# Antibody Fv designs against a 16S rRNA aminocarboxypropyltransferase

The target is 16S rRNA aminocarboxypropyltransferase from a Candidatus Bathyarchaeota archaeon.

Target sequence (residues written without a prefix): MKLYIWHLKQCDPSKCTGLKLGRKGFASLIYSRHQIPKGSILLNPLALEVLSPIDRFQAEKGGLLVLDCSWERVEESFHVKIPALNRCLPYLVAANPTNYGKPTKLSSAEAMAAALYILGFYDAARRILSIFKWGPTFLDLNREALDSYSRAQSSVQVLEAQRLFMPERNNRYSESET

Starting Fv (heavy chain H: and light chain L:, each numbered sequentially): VH: EVQLVESGGGLVQPKGSLKLSCAASGFTFDVLYMNWVRQAPGKGLEWVARIESYSRGYVTYYADSVKDRFTISRDDSQSMLYLQMNNLKTEDTAMYYCVRTFRPYWGQGTSVTVSS VL: DIQMTQSPASLSASVGETVTITCRASGNVRLLLAWFQQKQGKSPQLLVYNANMLKDGVPSRFSGSGSGTQYSLKINSLQPEDFGSYYCQHYLNVPLTFGGGTKLEIK

Predicted complex (target, then binder):
């Protein structure tokens, strides 16, 4: 399957795990909208539809694309309509040192590995993470969640599955306490 | 509400057999790994056995102290975990807990006493 | 097999004090470590999982930290209900192993 990193040159190169994937030959770097493969799957945290195993055939045909920029600038980056199928990832916990333990604060490498795993490409997910010291930890932290998502039969089933793995109530001012 | 309710404990003679059960509710049982953990009177905690999820092929693991005597199993359609204990020894005397590893949750335990 | 070495084995402290319990793993457990509290006659109760994630409903005076082979549970401003036994456990791979426990007693 073809893997792409859309690099906007707006992030700190030392923190851009997508650049490392490109330099190590795991993914092709693209720099502009015109290079986006038609029919690819774009991992977009703002997307309304969650990635599920039913996206596997589309990903095999068009490839998997991850945007390599600061998440603080994600809204600015997605103002323009992009000719790709947009998908968000379900609940997962970051293992990278900057965002360890934080939900949804995945590096580009973690996002790509999660997508590969959910789509059933387990060995590919392990290989791209292996170049990071913290990489194997991402799969260990999310083991049961990723297994559950990869066995789902629709995006709706992925959303149902993620509820178990999300914090039950992470509101410090919960009504049950007051 | 997550619940794990163990049953099937009791008094049994050495070399006897006993089957423990654990009824799970309030969560999606079939996607999680399940374990038995025991605690002998006045002692620390000892892991006994694990069974992986359906997606992992129900692979089982055992502590060396119970290997070839105990069998862990599960029935995902009924959300049940089991521990078949054969050839029981006095050192198997303990409180046995059904344990979910993910964001760990412990049942209240079932007591097993092996004595003549 | 990964062995967990927990220290101290017992600890005396007064209400309002801050205490720290440590666990050392014989191999890297990759943050897959939990802390439990056990009151006499009761089942163990989860405090912290994945090294530093506080279980919902556990008071914020509890915190976990560490990485690799070294992990700690810190209890700020001890309350009367905090006395009991504490255990660490790793769950990276089988066998799952526990620390030997720490008995926290009133001074």
């Amino acid at each position: 399957m073809k893997l792409y990193i859309w690099h906007l040159k707006q992030c700190d190169p030392s923190k851009c795990t997508g650049l490392k994937l490109g330099r190590k030959g795991f993914a092709s770097l693209i720099y502009s909208r015109h290079q986006i493969p038609k029919g690819s799957i774009l991992l977009n945290p703002l997307a309304l539809e969650v990635l599920s195993p039913i996206d596997r055939f589309q990903a095999e045909k068009g490839g998997l694309l991850v945007l390599d920029c600061s998440w603080e600038r994600v809204e600015e980056s997605f103002h323009v309509k992009i000719p790709a199928l947009n998908r968000c990832l379900p609940y997962l916990v970051a293992a990278n040192p900057t965002n360890y333990g934080k939900p949804t604060k995945l590096s580009s490498a973690e996002a790509m590995a999660a997508a590969l795993y959910i789509l059933g490409f387990y060995d590919a997910a392990r290989r791209i993470l292996s170049i990071f010291k913290w990489g194997p930890t991402f799969l260990d932290l999310n083991r049961e969640a990723l297994d559950s998502y990869s066995r789902a039969q629709s995006s709706v089933q992925v959303l149902e599955a993620q509820r178990l793995f999300m914090p039950e109530r992470n509101n410090r001012y919960s009504e049950s306490e007051t | 509400e997550v619940q794990l309710v163990e049953s099937g404990g009791g008094l049994v003679q050495p070399k006897g057999s006993l089957k423990l059960s654990c009824a799970a509710s309030g969560f999606t049982f079939d996607v999680l790994y399940m374990n038995w953990v025991r605690q002998a009177p006045g002692k620390g905690l000892e892991w006994v056995a694990r069974i992986e999820s359906y997606s992992r092929g129900y692979v089982t693991y055992y502590a060396d102290s119970v290997k070839d005597r105990f069998t862990i199993s599960r029935d995902d359609s009924q959300s049940m975990l089991y521990l078949q204990m054969n050839n029981l020894k006095t050192e198997d005397t303990a409180m046995y807990y059904c344990v979910r590893t993910f964001r760990p949750y412990w049942g209240q335990g079932t007591s097993v006493t092996v004595s003549s | 097999d990964i062995q967990m070495t927990q220290s101290p084995a017992s600890l005396s402290a007064s209400v309002g004090e801050t205490v720290t319990i440590t666990c050392r793993a014989s191999g890297n457990v990759r943050l897959l470590l939990a802390w439990f509290q056990q009151k006499q006659g009761k089942s163990p109760q989860l405090l912290v999982y994945n090294a530093n994630m506080l279980k919902d409903g556990v008071p914020s005076r509890f915190s976990g930290s560490g990485s690799g082979t070294q992990y700690s549970l810190k209890i700020n401003s001890l309350q009367p209900e905090d006395f009991g036994s504490y255990y660490c456990q790793h769950y990276l791979n089988v066998p799952l192993t526990f620390g030997g426990g720490t008995k926290l007693e009133i001074k």

All structures and binding outcomes here are computed predictions, not measurements.

## Design 1

In CDR-H1, H:F27 grazes the target's L164, and H:V31 rests against S148. What happens when H:F27->L and H:V31->A shrink both side chains?

The modelled interface deteriorates, so the starting Fv remains the parent sequence. H:L27 contacts L164 and H:A31 still meets S148, but the pose shifts. Although H:R100 gains a salt bridge with E144, H:L32 leaves E144 and H:R56 loses its salt bridge with D147. These losses probably outweigh the gains, and neither mutation can be blamed alone.

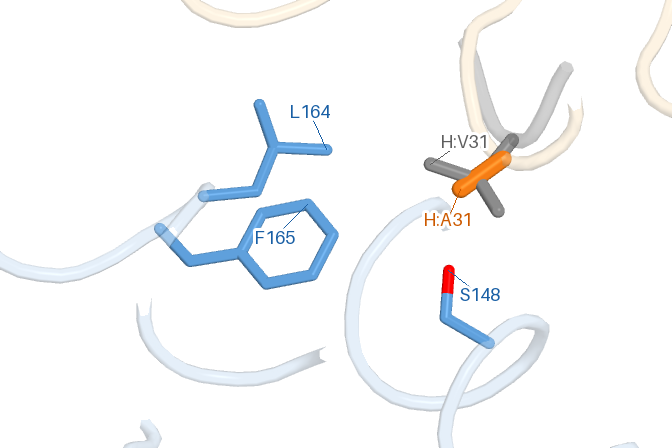
H:V31->A near S148, L164 and F165, with the old side chain gray, the new one orange and target residues blue. Only one of the repeated predictions is pictured each time, with dashes for its possible hydrogen bonds; a bond that most other predictions lack is treated as absent in the text.

## Design 2

L:L31 in CDR-L1 lies against Y100, in a target loop. What does an aromatic ring, L:L31->F, do here?

The modelled interaction is essentially unchanged, and the mutation is not kept. L:F31 touches T137 as well as Y100, but the extra contact apparently adds little.

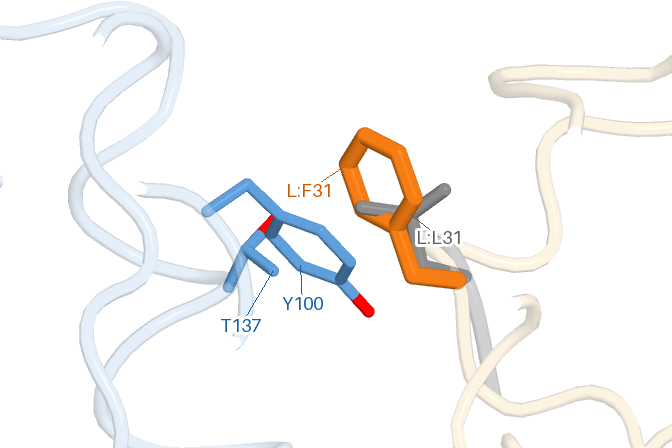
L:L31->F beside Y100 and T137.

## Design 3

H:V31 contacts S148, while L:L32 in CDR-L1 sits against the helical residues D140 and L141. How does enlarging both, with H:V31->I and L:L32->F, turn out?

The pair is computed to be strongly unfavorable and is dropped. No reliable pose emerges, so there are no new contacts to read. Crowding is plausible, but this design cannot show which position is responsible.

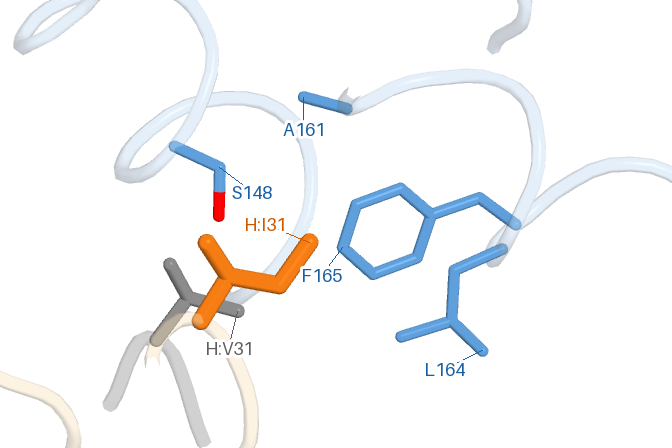
H:V31->I with S148, A161, L164 and F165.

## Design 4

What if L:L32->Y alone replaces the leucine that meets D140 and L141?

The modelled interaction gets much weaker, and the parent sequence stands. Again the Fv cannot be placed with confidence. The space against this helix may fit leucine but not an aromatic ring, which could also account for design 3.

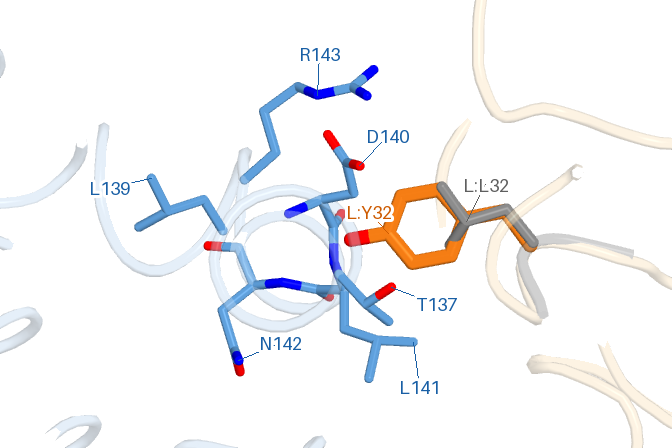
L:L32->Y laid onto the earlier design's pose, near T137, D140, L141 and R143.

## Design 5

H:S55, a small polar residue in CDR-H2, touches R151 on a target helix. What follows from H:S55->I?

The modelled interface improves greatly, and this design becomes the parent sequence. H:I55 contacts both D147 and R151, which lie about a helical turn apart. Its branched hydrocarbon probably covers the nonpolar parts of these charged residues better than serine can. The gain comes even though L:L92 loses a backbone hydrogen bond to R143 and H:R56 moves near that residue's like charge.

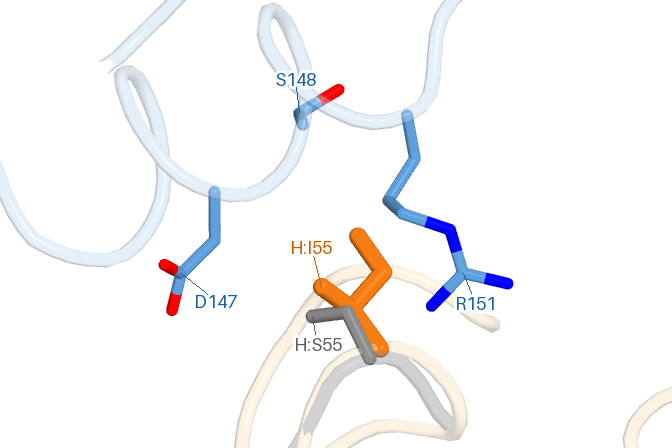
H:S55->I alongside D147, S148 and R151.

## Design 6

H:L32 in CDR-H1 nestles against E144, L164 and F165. How does a positive charge, H:L32->R, fare among these acidic and hydrophobic neighbors?

It is expected to hurt badly, so leucine stays. The model yields no trustworthy pose. Arginine could in principle pair with E144, but its length and charge probably suit this partly hydrophobic site poorly.

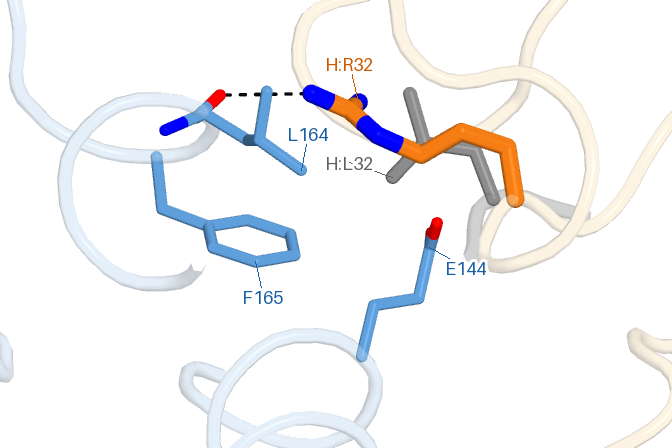
H:L32->R with E144, L164 and F165.

## Design 7

L:L31 still leans on Y100. Does moving its branch point, with L:L31->I, matter?

The computed effect is neutral, leaving the parent sequence as it is. L:I31 keeps Y100 and also reaches L141. As with phenylalanine, an added contact brings no evident benefit, suggesting that exact shape matters little here.

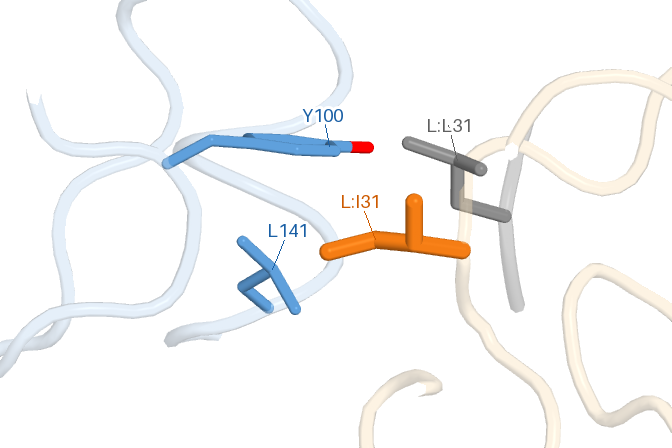
L:L31->I beside Y100 and L141.

## Design 8

H:L32->F keeps the residue facing E144, L164 and F165 hydrophobic while enlarging it. What is the result?

The modelled interaction gets weaker, and the mutation is discarded. Of those partners H:F32 retains only F165, while H:T28 picks up L164. Taken with design 6, this suggests that the site favors leucine's size and shape as well as its nonpolar character.

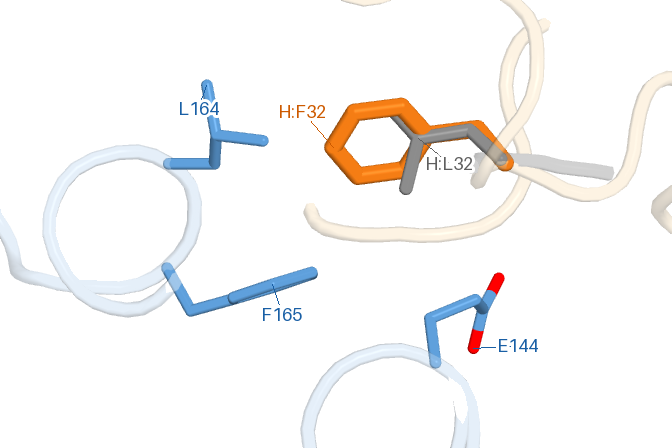
H:L32->F with E144, L164 and F165.

## Design 9

Now L:L31->K puts a charge in place of the leucine touching Y100. How does the interface respond?

The modelled interface holds about level, and leucine is retained. L:K31 lies along Y100 and makes a backbone hydrogen bond with it. Every residue tried here offers some hydrocarbon surface, which may be all that Y100 requires.

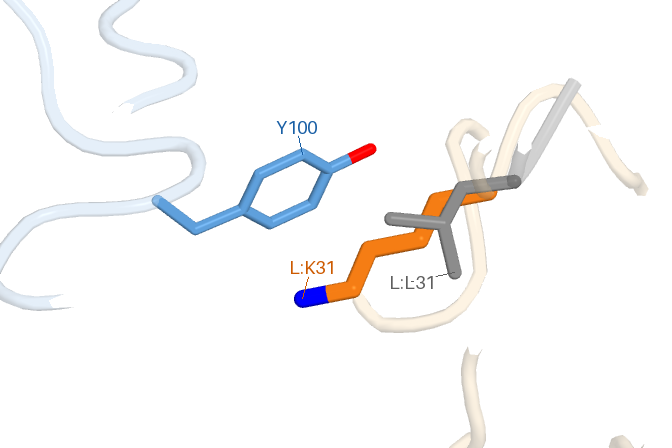
L:L31->K next to Y100.

## Design 10

L:R30 in CDR-L1 forms a salt bridge with D140. What comes of trading its charge for a ring, L:R30->Y?

The trade is computed to be unfavorable and is not carried forward. L:Y30 contacts Y100 and T137, and L:Y49 gains a hydrogen bond to the E168 backbone. However, the D140 salt bridge disappears, as does the one between H:R56 and D147. The new contacts seem unable to replace these charge pairs.

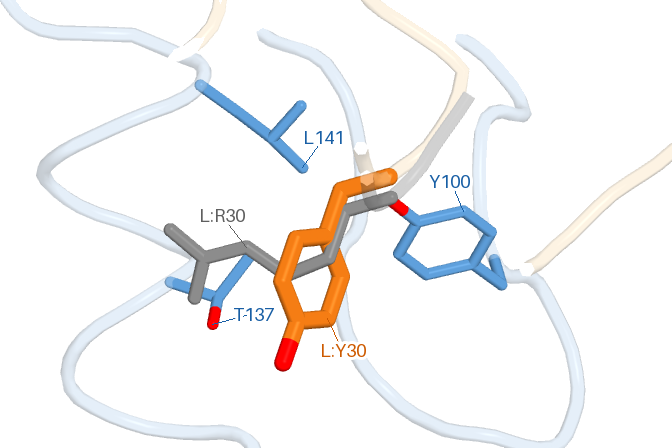
L:R30->Y near Y100, T137 and L141, with the old binder laid onto the new pose.

## Design 11

H:R103 in CDR-H3 hydrogen-bonds to the backbone of L164, F165 and M166. What is the effect of H:R103->W?

The modelled interface deteriorates, so arginine remains. H:W103 rests against F165 and P167 but keeps only the hydrogen bond to F165. Arginine can donate to several backbone carbonyls at once, whereas tryptophan's ring has a single NH, which likely explains the difference.

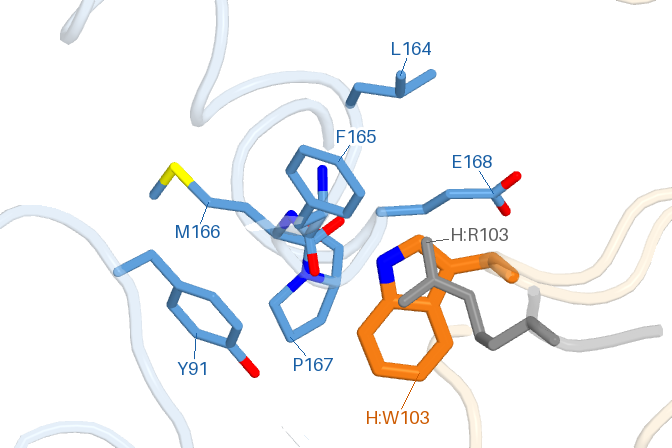
H:R103->W with Y91 and the stretch from L164 to E168.

## Design 12

H:I55 spans D147 and R151. How does a larger hydrophobic residue, H:I55->F, compare?

This mutation is expected to hurt, and isoleucine stays. H:F55 keeps both partners and adds Y122, while H:Y54 comes against R151, so the contacts alone do not explain the result. Perhaps isoleucine fits a spot that serine underfills and a rigid ring strains.

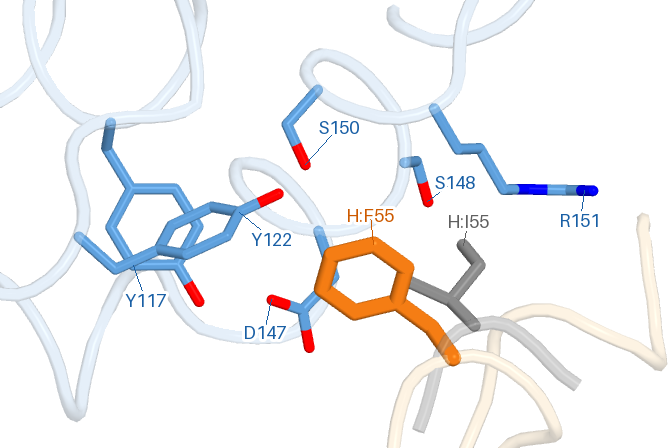
H:I55->F among Y117, Y122, D147 and R151.

## Design 13

L:N52 in CDR-L2 only brushes Y100, and L:L92 in CDR-L3 scarcely reaches D140. What do L:N52->R and L:L92->Y do together?

The modelled interaction gets stronger, and both mutations enter the parent sequence. L:R52 settles against Y100, L:Y92 remains marginal at D140, and L:D56 gains contact with N171. Arginine's longer reach toward the tyrosine ring is a plausible contributor, but neither mutation is tested alone, so the credit belongs to the pair.

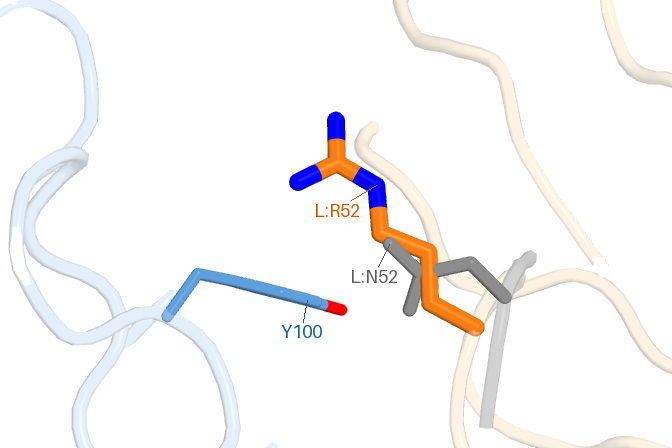
L:N52->R next to Y100.

## Design 14

H:T101 in CDR-H3 has no lasting contact with the target. What happens when H:T101->G removes its side chain?

The mutation is computed to be favorable and joins the parent sequence. H:G101 makes no steady contact either, but the interface changes elsewhere. H:E52 forms a salt bridge with R143, which also comes near the like-charged H:R50, and H:Y54 meets R151. Meanwhile H:L32 leaves F165, H:Y33 loses its backbone hydrogen bond to E144, and L:D56 leaves N171. The effect is presumably indirect, with glycine's flexibility letting the loops settle differently.

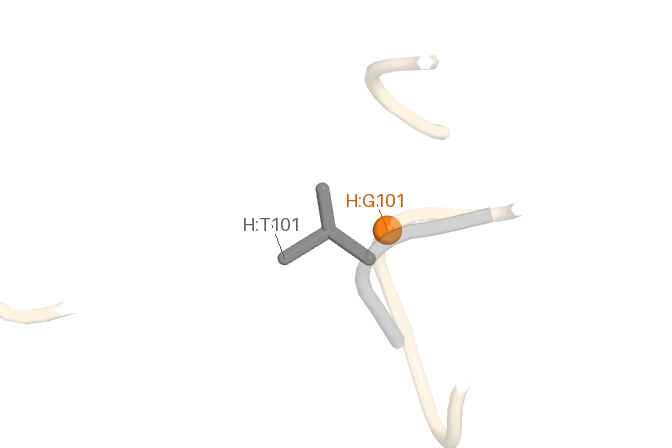
H:T101->G, with no target residue close enough to be drawn.

## Design 15

Its neighbor H:R100 makes only glancing contact with L164. How does H:R100->W fare?

The modelled interface deteriorates sharply, and the mutation is rejected. H:W100 finds no stable partner on the target. H:L32 regains F165, but H:Y54 leaves R151 and H:R103 loses its hydrogen bond to the L164 backbone. These changes seem small for so large an effect, so arginine may support the shape of CDR-H3 in a way tryptophan cannot.

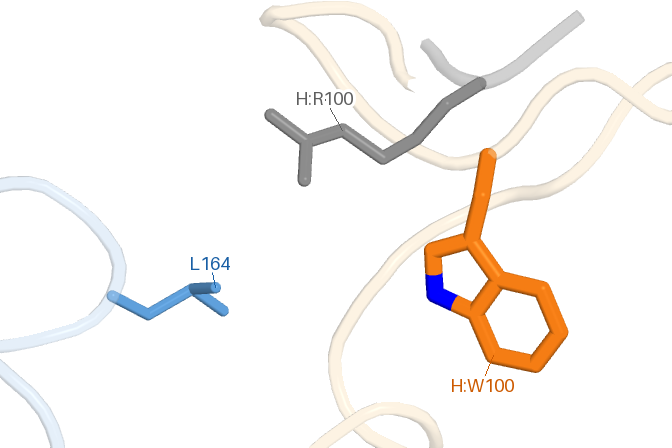
H:R100->W near L164.

## Design 16

H:R56 in CDR-H2 forms a salt bridge with D147 and a hydrogen bond with Y117, while lying against the like-charged R143. What does neutralizing it with H:R56->Q do?

The modelled interaction weakens, so arginine is kept. H:Q56 hydrogen-bonds to D147 but gives up the salt bridge and the contacts with Y117 and R143, and H:Y54 leaves R151. Arginine's interactions appear to be worth more than any relief from repulsion.

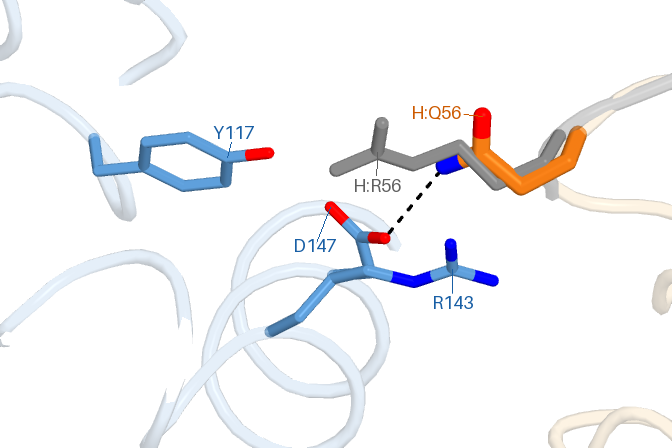
H:R56->Q with Y117, R143 and D147.

## Design 17

H:Y105 in CDR-H3 has no consistent target partner. Does removing its hydroxyl, H:Y105->F, make a difference?

The computed outcome is much the same, and the parent sequence is unchanged. H:F105 likewise makes no steady contact. H:Y54 again leaves R151, suggesting that this contact is dispensable and is not the main cause of the declines in designs 15 and 16.

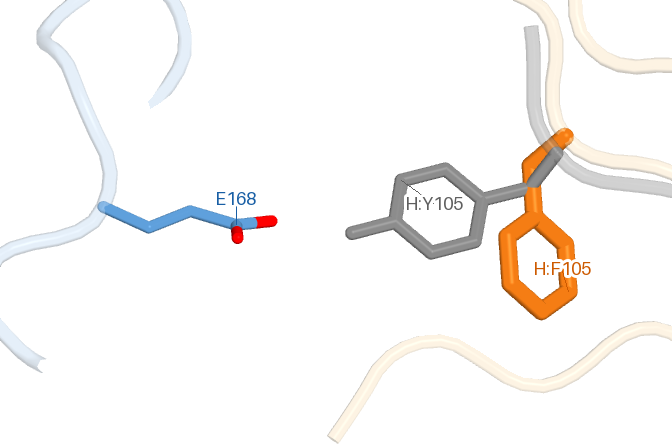
H:Y105->F near E168.

## What the predictions favor

The best overall is design 14, whose modelled interface is confidently placed and greatly improved over the start. It carries H:S55->I, H:T101->G, L:N52->R and L:L92->Y.

Final Fv: VH: EVQLVESGGGLVQPKGSLKLSCAASGFTFDVLYMNWVRQAPGKGLEWVARIESYIRGYVTYYADSVKDRFTISRDDSQSMLYLQMNNLKTEDTAMYYCVRGFRPYWGQGTSVTVSS VL: DIQMTQSPASLSASVGETVTITCRASGNVRLLLAWFQQKQGKSPQLLVYNARMLKDGVPSRFSGSGSGTQYSLKINSLQPEDFGSYYCQHYYNVPLTFGGGTKLEIK

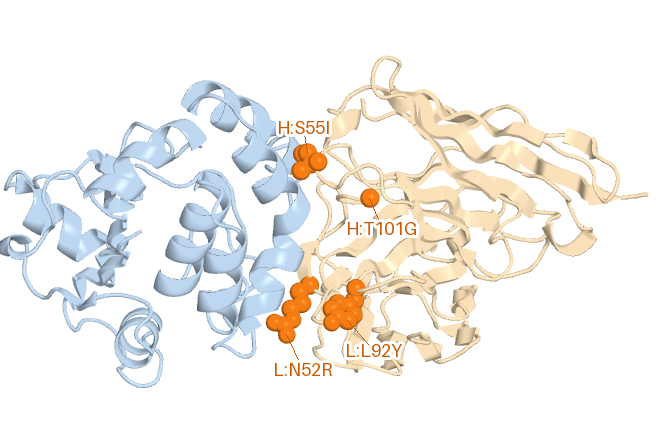
The whole final complex, with the target pale blue, the binder pale orange and side chains that differ from the start as orange spheres.

Along the target's helical surface, the predictions favor medium-sized aliphatic side chains: H:I55 against D147 and R151, H:L32 against E144 and L164, and L:L32 against D140 and L141. They favor arginine where it has specific polar partners, with L:R30 at D140, H:R56 at D147 and Y117, and H:R103 along the backbone from L164 to M166.

Near Y100, L:L31 can give way to aromatic, branched or charged residues with little predicted change, while L:R52 is favored in combination with L:Y92. Within CDR-H3, the predictions prefer H:G101 and H:R100, probably for their influence on loop shape.

The predictions argue against aromatic rings at the three aliphatic positions, arginine in place of H:L32, and exchanging the key arginines for the neutral residues tried. Added bulk can reach more of this target, but the modelled interface does best with side chains that fit while preserving its salt bridges and the hydrogen bonds from H:R103.